Designing a nanobody against a VRR-NUC domain-containing protein

How can one binder satisfy a surface that is charged, polar and greasy all at once? This site on a bacterial VRR-NUC domain-containing protein spans helix, strand and loop, and it sets lysines, an arginine and an aspartate among glutamines and leucines. Covering polar groups strips away their water, and the binder must offer something in return.

The target sequence is MRERDIQALIKQYLQLKGWFVVKIHQSLGSYRGIADLYALKDGEHVWIEVKTPKGRTSKYQERFKEEIESHGGRYIVARGIEDLQKAGL

The starting nanobody is QVQLVESGGGLVQAGGSLRLSCGASGTTDGIDSYGWYRQASGKQRELVASITRSDIPLYADSVKGRFTISRDNAKNTVYLQMNSLKPEDTAVYYCKAEDDDEYGEYDYWGQGTQVTVSS

In silico complex, binder last:
Amino acid sequence: MRERDIQALIKQYLQLKGWFVVKIHQSLGSYRGIADLYALKDGEHVWIEVKTPKGRTSKYQERFKEEIESHGGRYIVARGIEDLQKAGL
Amino acid sequence: QVQLVESGGGLVQAGGSLRLSCGASGTTDGIDSYGWYRQASGKQRELVASITRSDIPLYADSVKGRFTISRDNAKNTVYLQMNSLKPEDTAVYYCKAEDDDEYGEYDYWGQGTQVTVSS
Repeated sequence: MRERDIQALIKQYLQLKGWFVVKIHQSLGSYRGIADLYALKDGEHVWIEVKTPKGRTSKYQERFKEEIESHGGRYIVARGIEDLQKAGL
Repeated sequence: QVQLVESGGGLVQAGGSLRLSCGASGTTDGIDSYGWYRQASGKQRELVASITRSDIPLYADSVKGRFTISRDNAKNTVYLQMNSLKPEDTAVYYCKAEDDDEYGEYDYWGQGTQVTVSS
């Protein structure tokens, strides 16, 4: 399954669970390593980096994760719906 | 640039079946997923079933086992097979296409088709 397909599946799953989900398109003006998805429900925010089973996070993605978590945010790396379920989503 | 037209709604007795169709036309190459939503009178619109471009379906708990989403790529059509219908399934059913291209995300909606399930 390609990363685009995994991302679409994850987005639809979160929508079924009542989340508002936005895809983040990285461009030259974007924060380097920004996550693929942002989700909001009842004031809770979560950033989701989507990866294939063999995909690795880049140094930029690791930096973004650190910034989110150091500011009290939630950041999840997801390779499928199971990873969201394990995180309690 | 995407138009969605739903069809197949109608009046049916409880326990009956209906098959909804959503025909997509225009520039459909960027569509990542389709969804069927429903809105009962006085309630918010809710997602009942979705399908990705890889044909992976997801269902709301209230319809799981009774509804089946599918699509025919050659016809650019998405279907919702609704079996064992209940009065609680009465709603306007909307097709949504989630497009994602170089201009960003955009959701296209059909105008809806009424489903009425009588007891």

All structures and binding outcomes here come from computation, not measurement. Numbering runs sequentially along each chain rather than by an antibody scheme. Every mutation is in the binder, whose three binding loops are CDR1, CDR2 and CDR3. Each candidate is made from and compared with the running best, initially the starting nanobody.

Problem. What happens with D32Y and S33K in CDR1, plus S50L in CDR2?

Solution. This candidate is expected to be a much weaker binder. Binder Asp32 originally forms salt bridges with target Arg4 and Lys23, while binder Ser33 and Ser50 hydrogen-bond to target Gln12. The candidate cannot be placed reliably, so its contacts are unknown. Trading an acid for a base near a positive surface plausibly hurts, but no mutation is isolated.

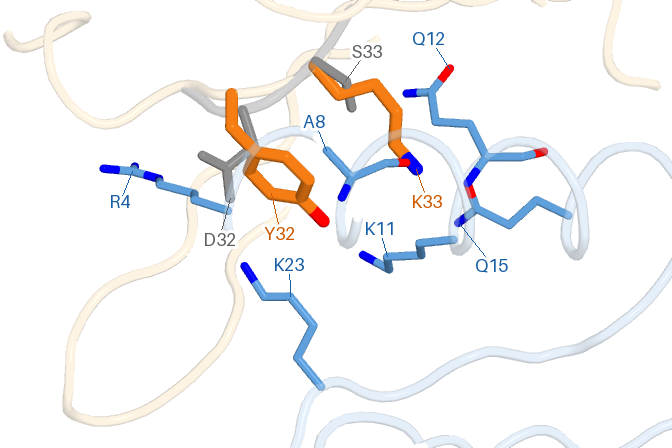
D32Y and S33K, overlaid on the earlier pose near target Arg4, Gln12 and Lys23, with old side chains gray, new ones orange and target residues blue. Each close-up shows one of several predicted models, with close polar atoms joined by dashes; only those that persist from model to model count as bonds in the text.

Problem. What does E98R do in CDR3?

Solution. It is predicted to destabilize the complex greatly. Binder Glu98 makes a salt bridge with target Lys11 and a hydrogen bond to target Gln15. With arginine, no dependable binding pose emerges, probably because a positive charge now replaces the lysine's negative partner.

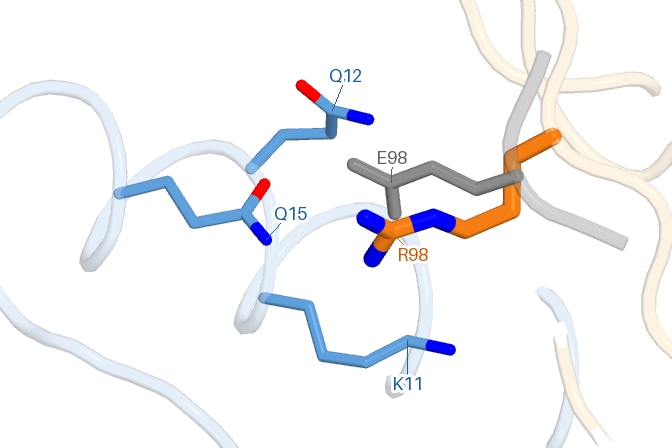
E98R with target Lys11, Gln12 and Gln15.

Problem. How does S33N in CDR1 fare alongside E98W and E105D in CDR3?

Solution. A weaker binder is expected. Like Glu98, binder Glu105 pairs with target Lys11, and it also rests against target Lys23 and hydrogen-bonds to its backbone. Tryptophan removes one acid, aspartate shortens the other, and asparagine alters a partner of target Gln12. The new pose is too uncertain to apportion blame.

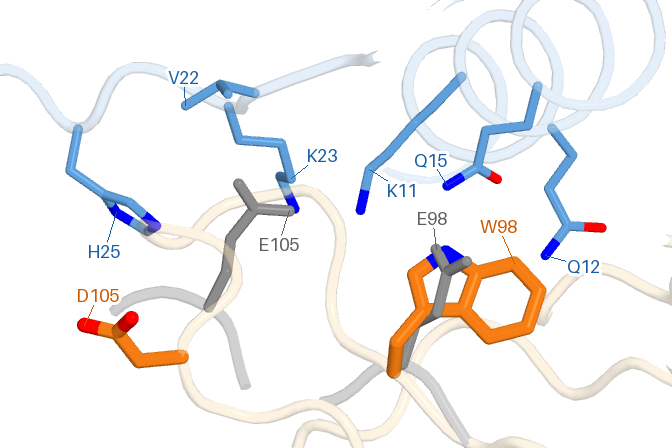
E105D and E98W, overlaid on the earlier pose near target Lys11, Gln15 and Lys23.

Problem. What about D32E and Y34Q in CDR1, with E98Q?

Solution. Together they are predicted to destabilize the complex. Binder Glu32 keeps the salt bridge to target Arg4 but loses target Lys23. Binder Gln98 still hydrogen-bonds to target Gln15 but has no charge for Lys11. Binder Gln34 gives up the tyrosine's faint touch on target Gln12, and the backbone bond from binder Gly30 to target Arg4 disappears. The lost charge pairs are likely contributors.

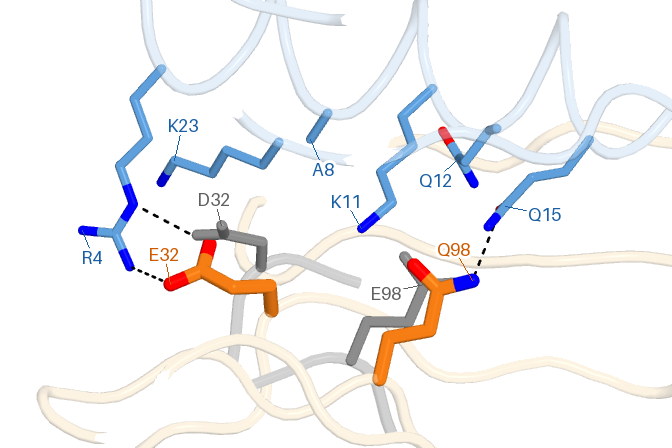
D32E and E98Q with target Arg4, Lys11, Gln15 and Lys23.

Problem. What follows from R53G in CDR2?

Solution. Predicted binding is essentially unchanged, and the mutation is not kept. Binder Arg53 lies near the like charge of target Arg4, whereas glycine makes no lasting contact. Any relief from repulsion may be offset by losses elsewhere, including the Gly30 backbone bond and the contact of binder Thr52 with target Leu9.

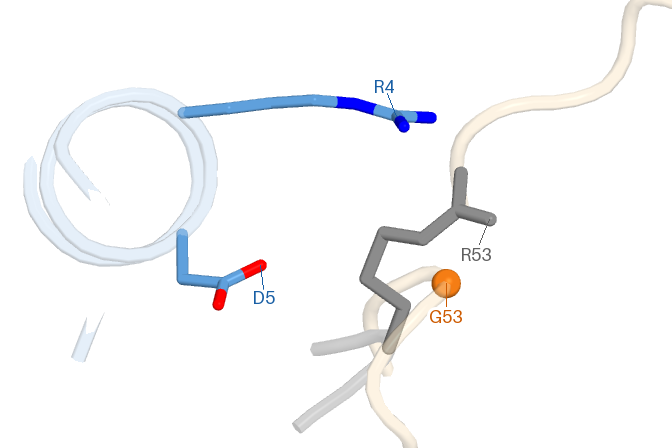
R53G with target Arg4 and Asp5.

Problem. Where do S50L, E98K and E105G lead?

Solution. The complex is predicted to be strongly destabilized. Both binder acids that pair with target Lys11 are gone, one replaced by a base, and leucine cannot reproduce the serine's side-chain hydrogen bond to target Gln12. Each could matter, but no trustworthy pose is available to check.

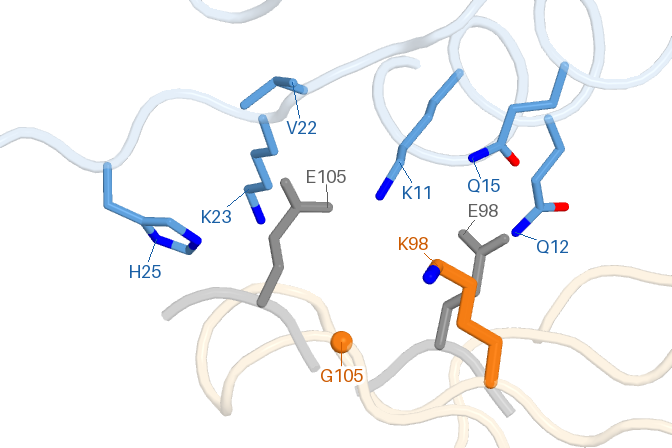
E105G and E98K with target Lys11, Gln15 and Lys23.

Problem. How do D29N, S50N and D100V, one in each loop, combine?

Solution. They give what is expected to be a weaker binder. Binder position 29 has no stable contact either way. Binder Asn50 still leans on target Gln12, but both it and Ser33 lack the former hydrogen bonds to that residue. Binder Asp100 has a salt bridge to target Lys23 and a hydrogen bond to target His25, whereas valine merely grazes Lys23. These polar losses may together explain the result.

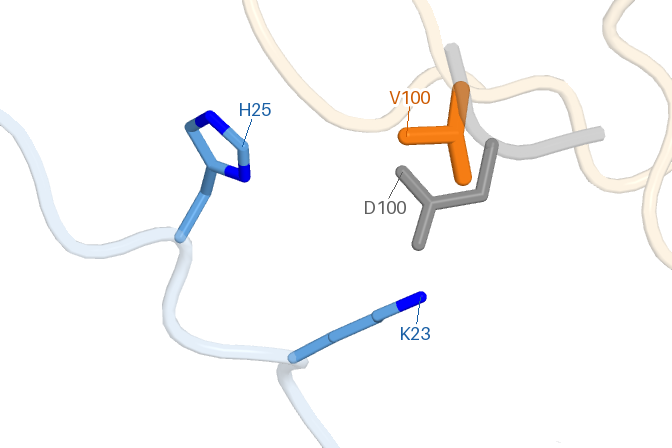
D100V with target Lys23 and His25.

Problem. What is the effect of L58M in CDR2?

Solution. It is predicted to stabilize the complex and becomes the running best. Binder Leu58 sits against a largely hydrophobic patch of target Leu9, Gln12, Tyr13, Leu16 and Ile81, and methionine keeps all but Ile81. Binder Thr52 and Ile56 gain contacts with target Gln12, the latter a backbone hydrogen bond, while Ser33 loses Gln12 and Gly30 loses target Arg4. The flexible methionine may let the loop settle differently, though this mixed exchange does not clearly explain the gain.

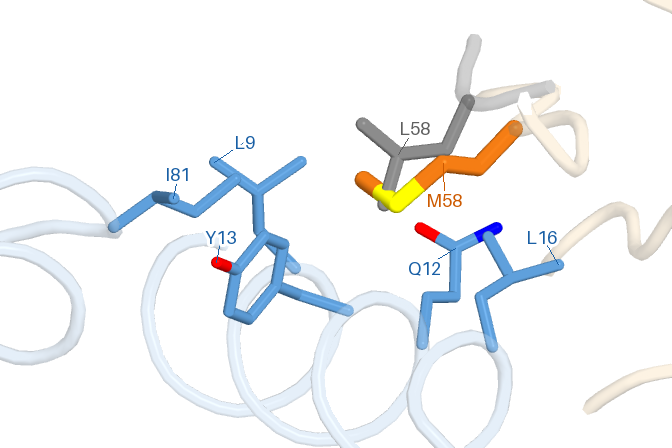
L58M with target Leu9, Gln12, Tyr13, Leu16 and Ile81.

Problem. What comes of S50Y and I56F in CDR2, with D100S?

Solution. Expect a far weaker binder. In the running best, binder Ser50 and Ile56 hydrogen-bond to target Gln12, and binder Asp100 pairs with target Lys23. Aromatic rings may crowd the glutamine, and serine cannot form a salt bridge, but the prediction settles on no convincing arrangement.

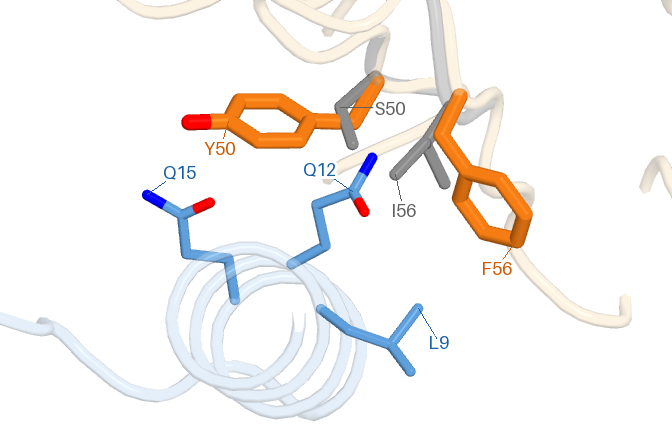
S50Y and I56F, overlaid on the earlier pose near target Leu9, Gln12 and Gln15.

Problem. How does CDR3 respond to E98R, D100E and E105R?

Solution. The set is predicted to destabilize the complex severely. Arginines replace both binder partners of target Lys11, and the acid facing target Lys23 grows longer. The pose is unresolved, but repulsion is a reasonable inference given the result for E98R alone. D100E cannot be judged separately.

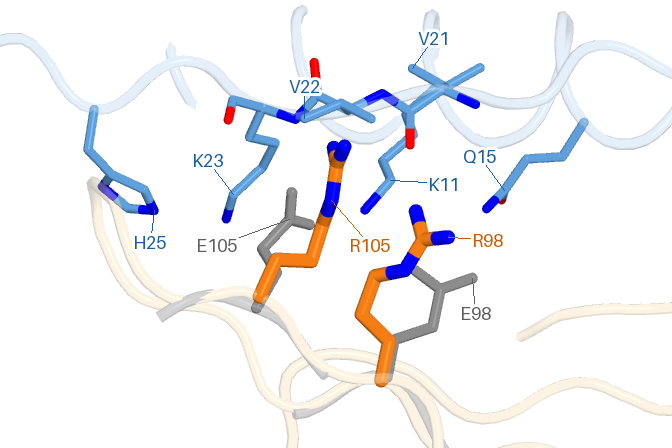
E105R and E98R, overlaid on the earlier pose near target Lys11, Gln15 and Lys23.

Problem. What do Y59V in CDR2 and K96D and E98Y in CDR3 produce?

Solution. This candidate, too, is expected to be a much weaker binder. Binder Tyr59 and Lys96 only brush target Leu16 and Gln15 respectively, while Glu98 supplies a salt bridge that tyrosine cannot. With no reliable pose, the cause is uncertain, but adding an acid at 96 does not rescue the combination.

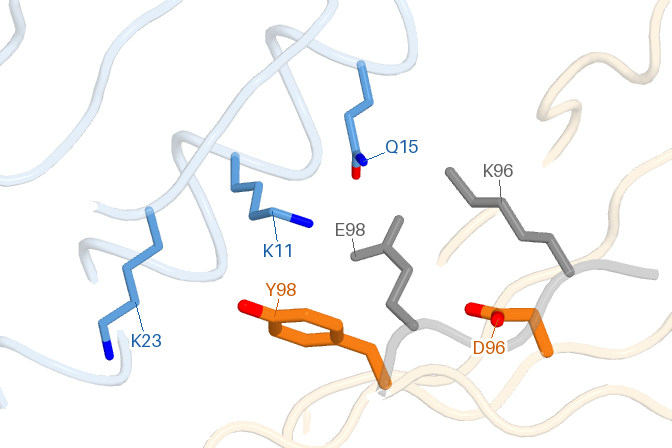
E98Y and K96D with target Lys11, Gln15 and Lys23.

Problem. What about T52P in CDR2, with Y59F and K96R?

Solution. The prediction is a destabilized complex. Binder Pro52 still meets target Gln12, and Phe59 and Arg96 remain marginal. Elsewhere, binder Asp32 loses its salt bridge to target Lys23, and Ile56 its backbone bond to target Gln12. Proline might reshape the loop, although it is not tested alone.

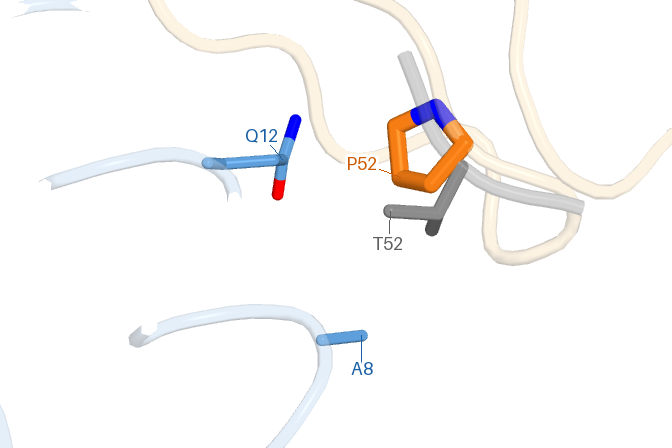
T52P with target Ala8 and Gln12.

Problem. What does E98D do by itself?

Solution. It is expected to make a weaker binder. Binder Asp98 retains both the salt bridge to target Lys11 and the hydrogen bond to target Gln15, so the contacts do not explain the loss. Being one carbon shorter, it may reach them with poorer geometry.

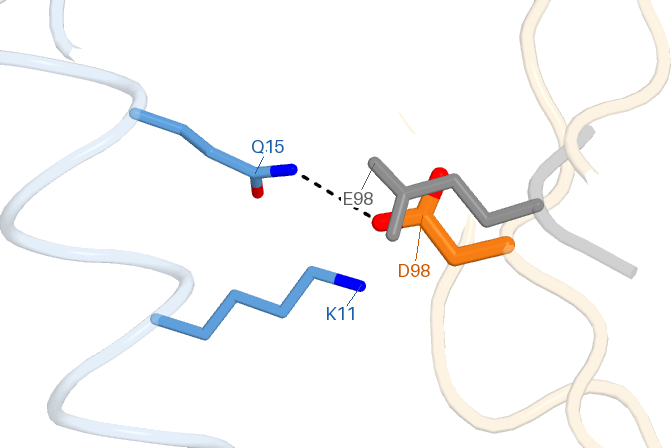
E98D with target Lys11 and Gln15.

Problem. How does S54V in CDR2 compare?

Solution. It is expected to bind about as well as the running best and is not retained. Binder Ser54 now only skims target Asp5. Valine makes fuller contact, and binder Asp100 moves snugly against target Lys23, but neither brings a clear benefit.

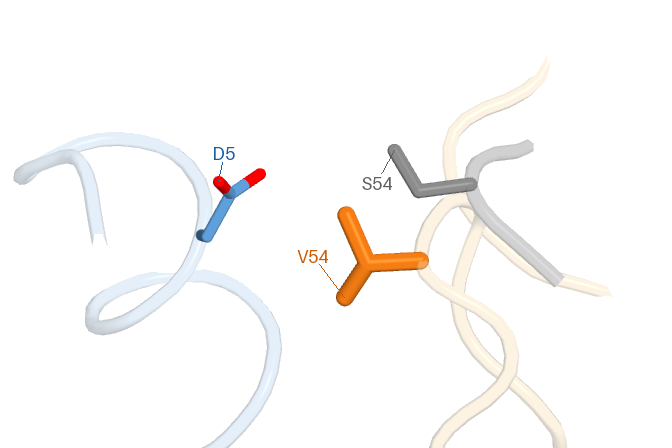
S54V with target Asp5.

Problem. What happens with S33A in CDR1?

Solution. The candidate is expected to be a stronger binder and takes over as the running best. Binder Ser33 has had no steady contact since L58M, whereas alanine nestles against target Gln12. Binder Glu98 gains a hydrogen bond to Gln12, Gly30 regains target Arg4 and Thr52 returns to target Leu9, although Thr52 and Ile56 give up Gln12. A methyl group may fit here better than a hydroxyl with no target partner.

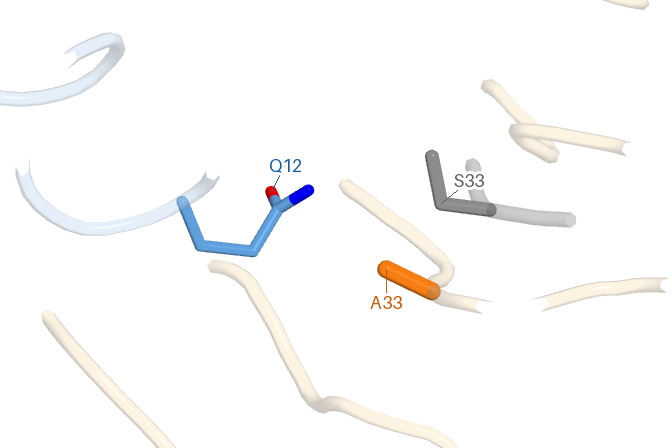
S33A with target Gln12.

Problem. What results from I31V and D32T in CDR1, with E98D?

Solution. A large destabilization of the complex is predicted. Binder position 31 makes no lasting contact either way. Binder Thr32 loses the salt bridges to target Arg4 and Lys23, and Asp98 keeps target Gln15 but loses Lys11 and Gln12. New backbone bonds from binder Ser50 and Ile56 to Gln12 apparently do not compensate.

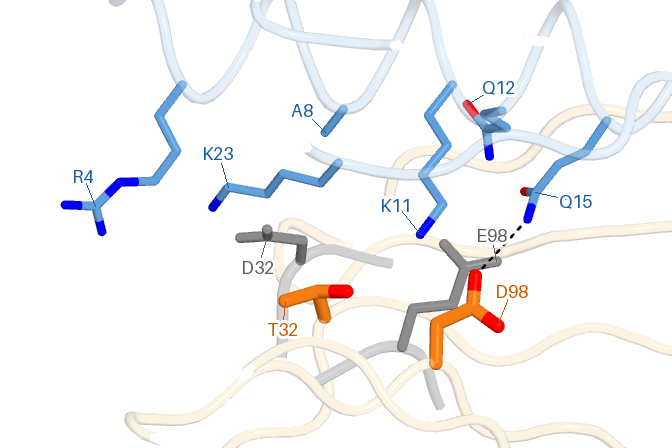
E98D and D32T with target Arg4, Lys11, Gln15 and Lys23.

Problem. What does E98D alone do now that Ala33 is present?

Solution. Here it is expected to give a far weaker binder. Binder Asp98 again holds only target Gln15, and the same backbone bonds to target Gln12 appear. Binder Asp32 loses target Lys23, Ala33 loses Gln12 and Gly30 loses target Arg4. Shortening this acid suffices for a large loss, suggesting that glutamate's reach matters even more in this background.

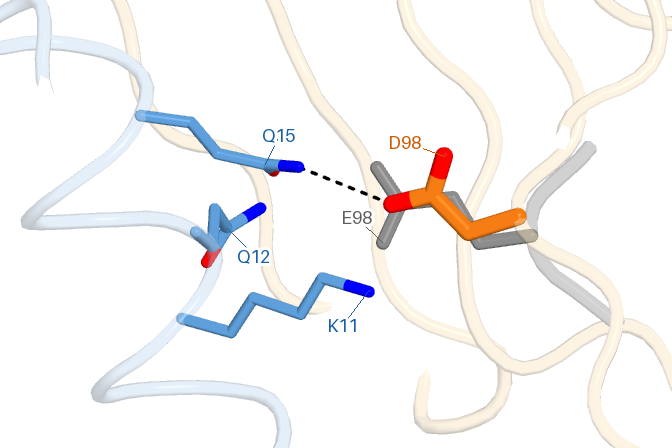
E98D with target Lys11, Gln12 and Gln15.

Problem. What do R53S, S54V and M58L do together in CDR2?

Solution. They are predicted to stabilize the complex, and all are carried forward. Binder Ser53 removes a positive charge near target Arg2 and Arg4 and lightly touches target Asp5. Binder Val54 rests on Asp5, and Leu58 recovers target Ile81. Less repulsion and fuller packing may help, but no mutation earns sole credit: earlier, R53G and S54V were each neutral, and methionine was preferred at 58.

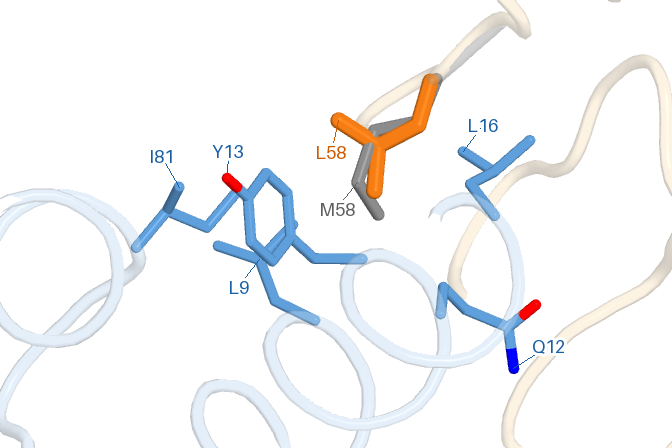
M58L with target Leu9, Gln12, Tyr13, Leu16 and Ile81.

This candidate is the overall best. It differs from the start by S33A, R53S and S54V, has a confidently modelled interface, and is expected to be a much stronger binder.

Its sequence is QVQLVESGGGLVQAGGSLRLSCGASGTTDGIDAYGWYRQASGKQRELVASITSVDIPLYADSVKGRFTISRDNAKNTVYLQMNSLKPEDTAVYYCKAEDDDEYGEYDYWGQGTQVTVSS

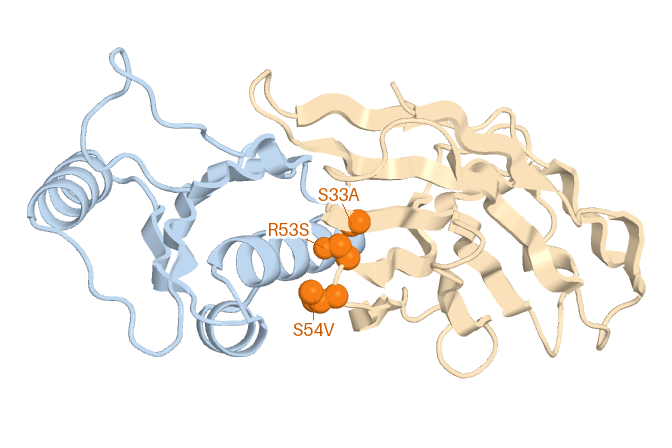
The final complex, with the target pale blue, the binder pale orange and side chains that differ from the start as orange spheres.

So what does this target want? The predictions favor acids facing its positive residues: binder Asp32 for target Arg4 and Lys23, Asp100 for Lys23 and His25, and Glu98 and Glu105 for Lys11. The evidence is clearest at 98, where both charge and length appear to matter. The other acids are only changed in combinations.

Around target Gln12, they favor small binder side chains, with alanine at 33 and a hydrogen-bonding serine at 50. Along the target's hydrophobic patch, they favor leucine or methionine at binder position 58, depending on context, supported by Ile56 against target Met1 and Leu9, Thr52 against Leu9, and framework Leu47 against Gln15 and Leu16. Binder Ser53 and Val54 suit the edge near target Asp5, at least in combination.

The predictions argue against positive charge facing target Lys11 and against shortening Glu98. More tentatively, they disfavor neutralizing the interface acids or putting bulky side chains around target Gln12.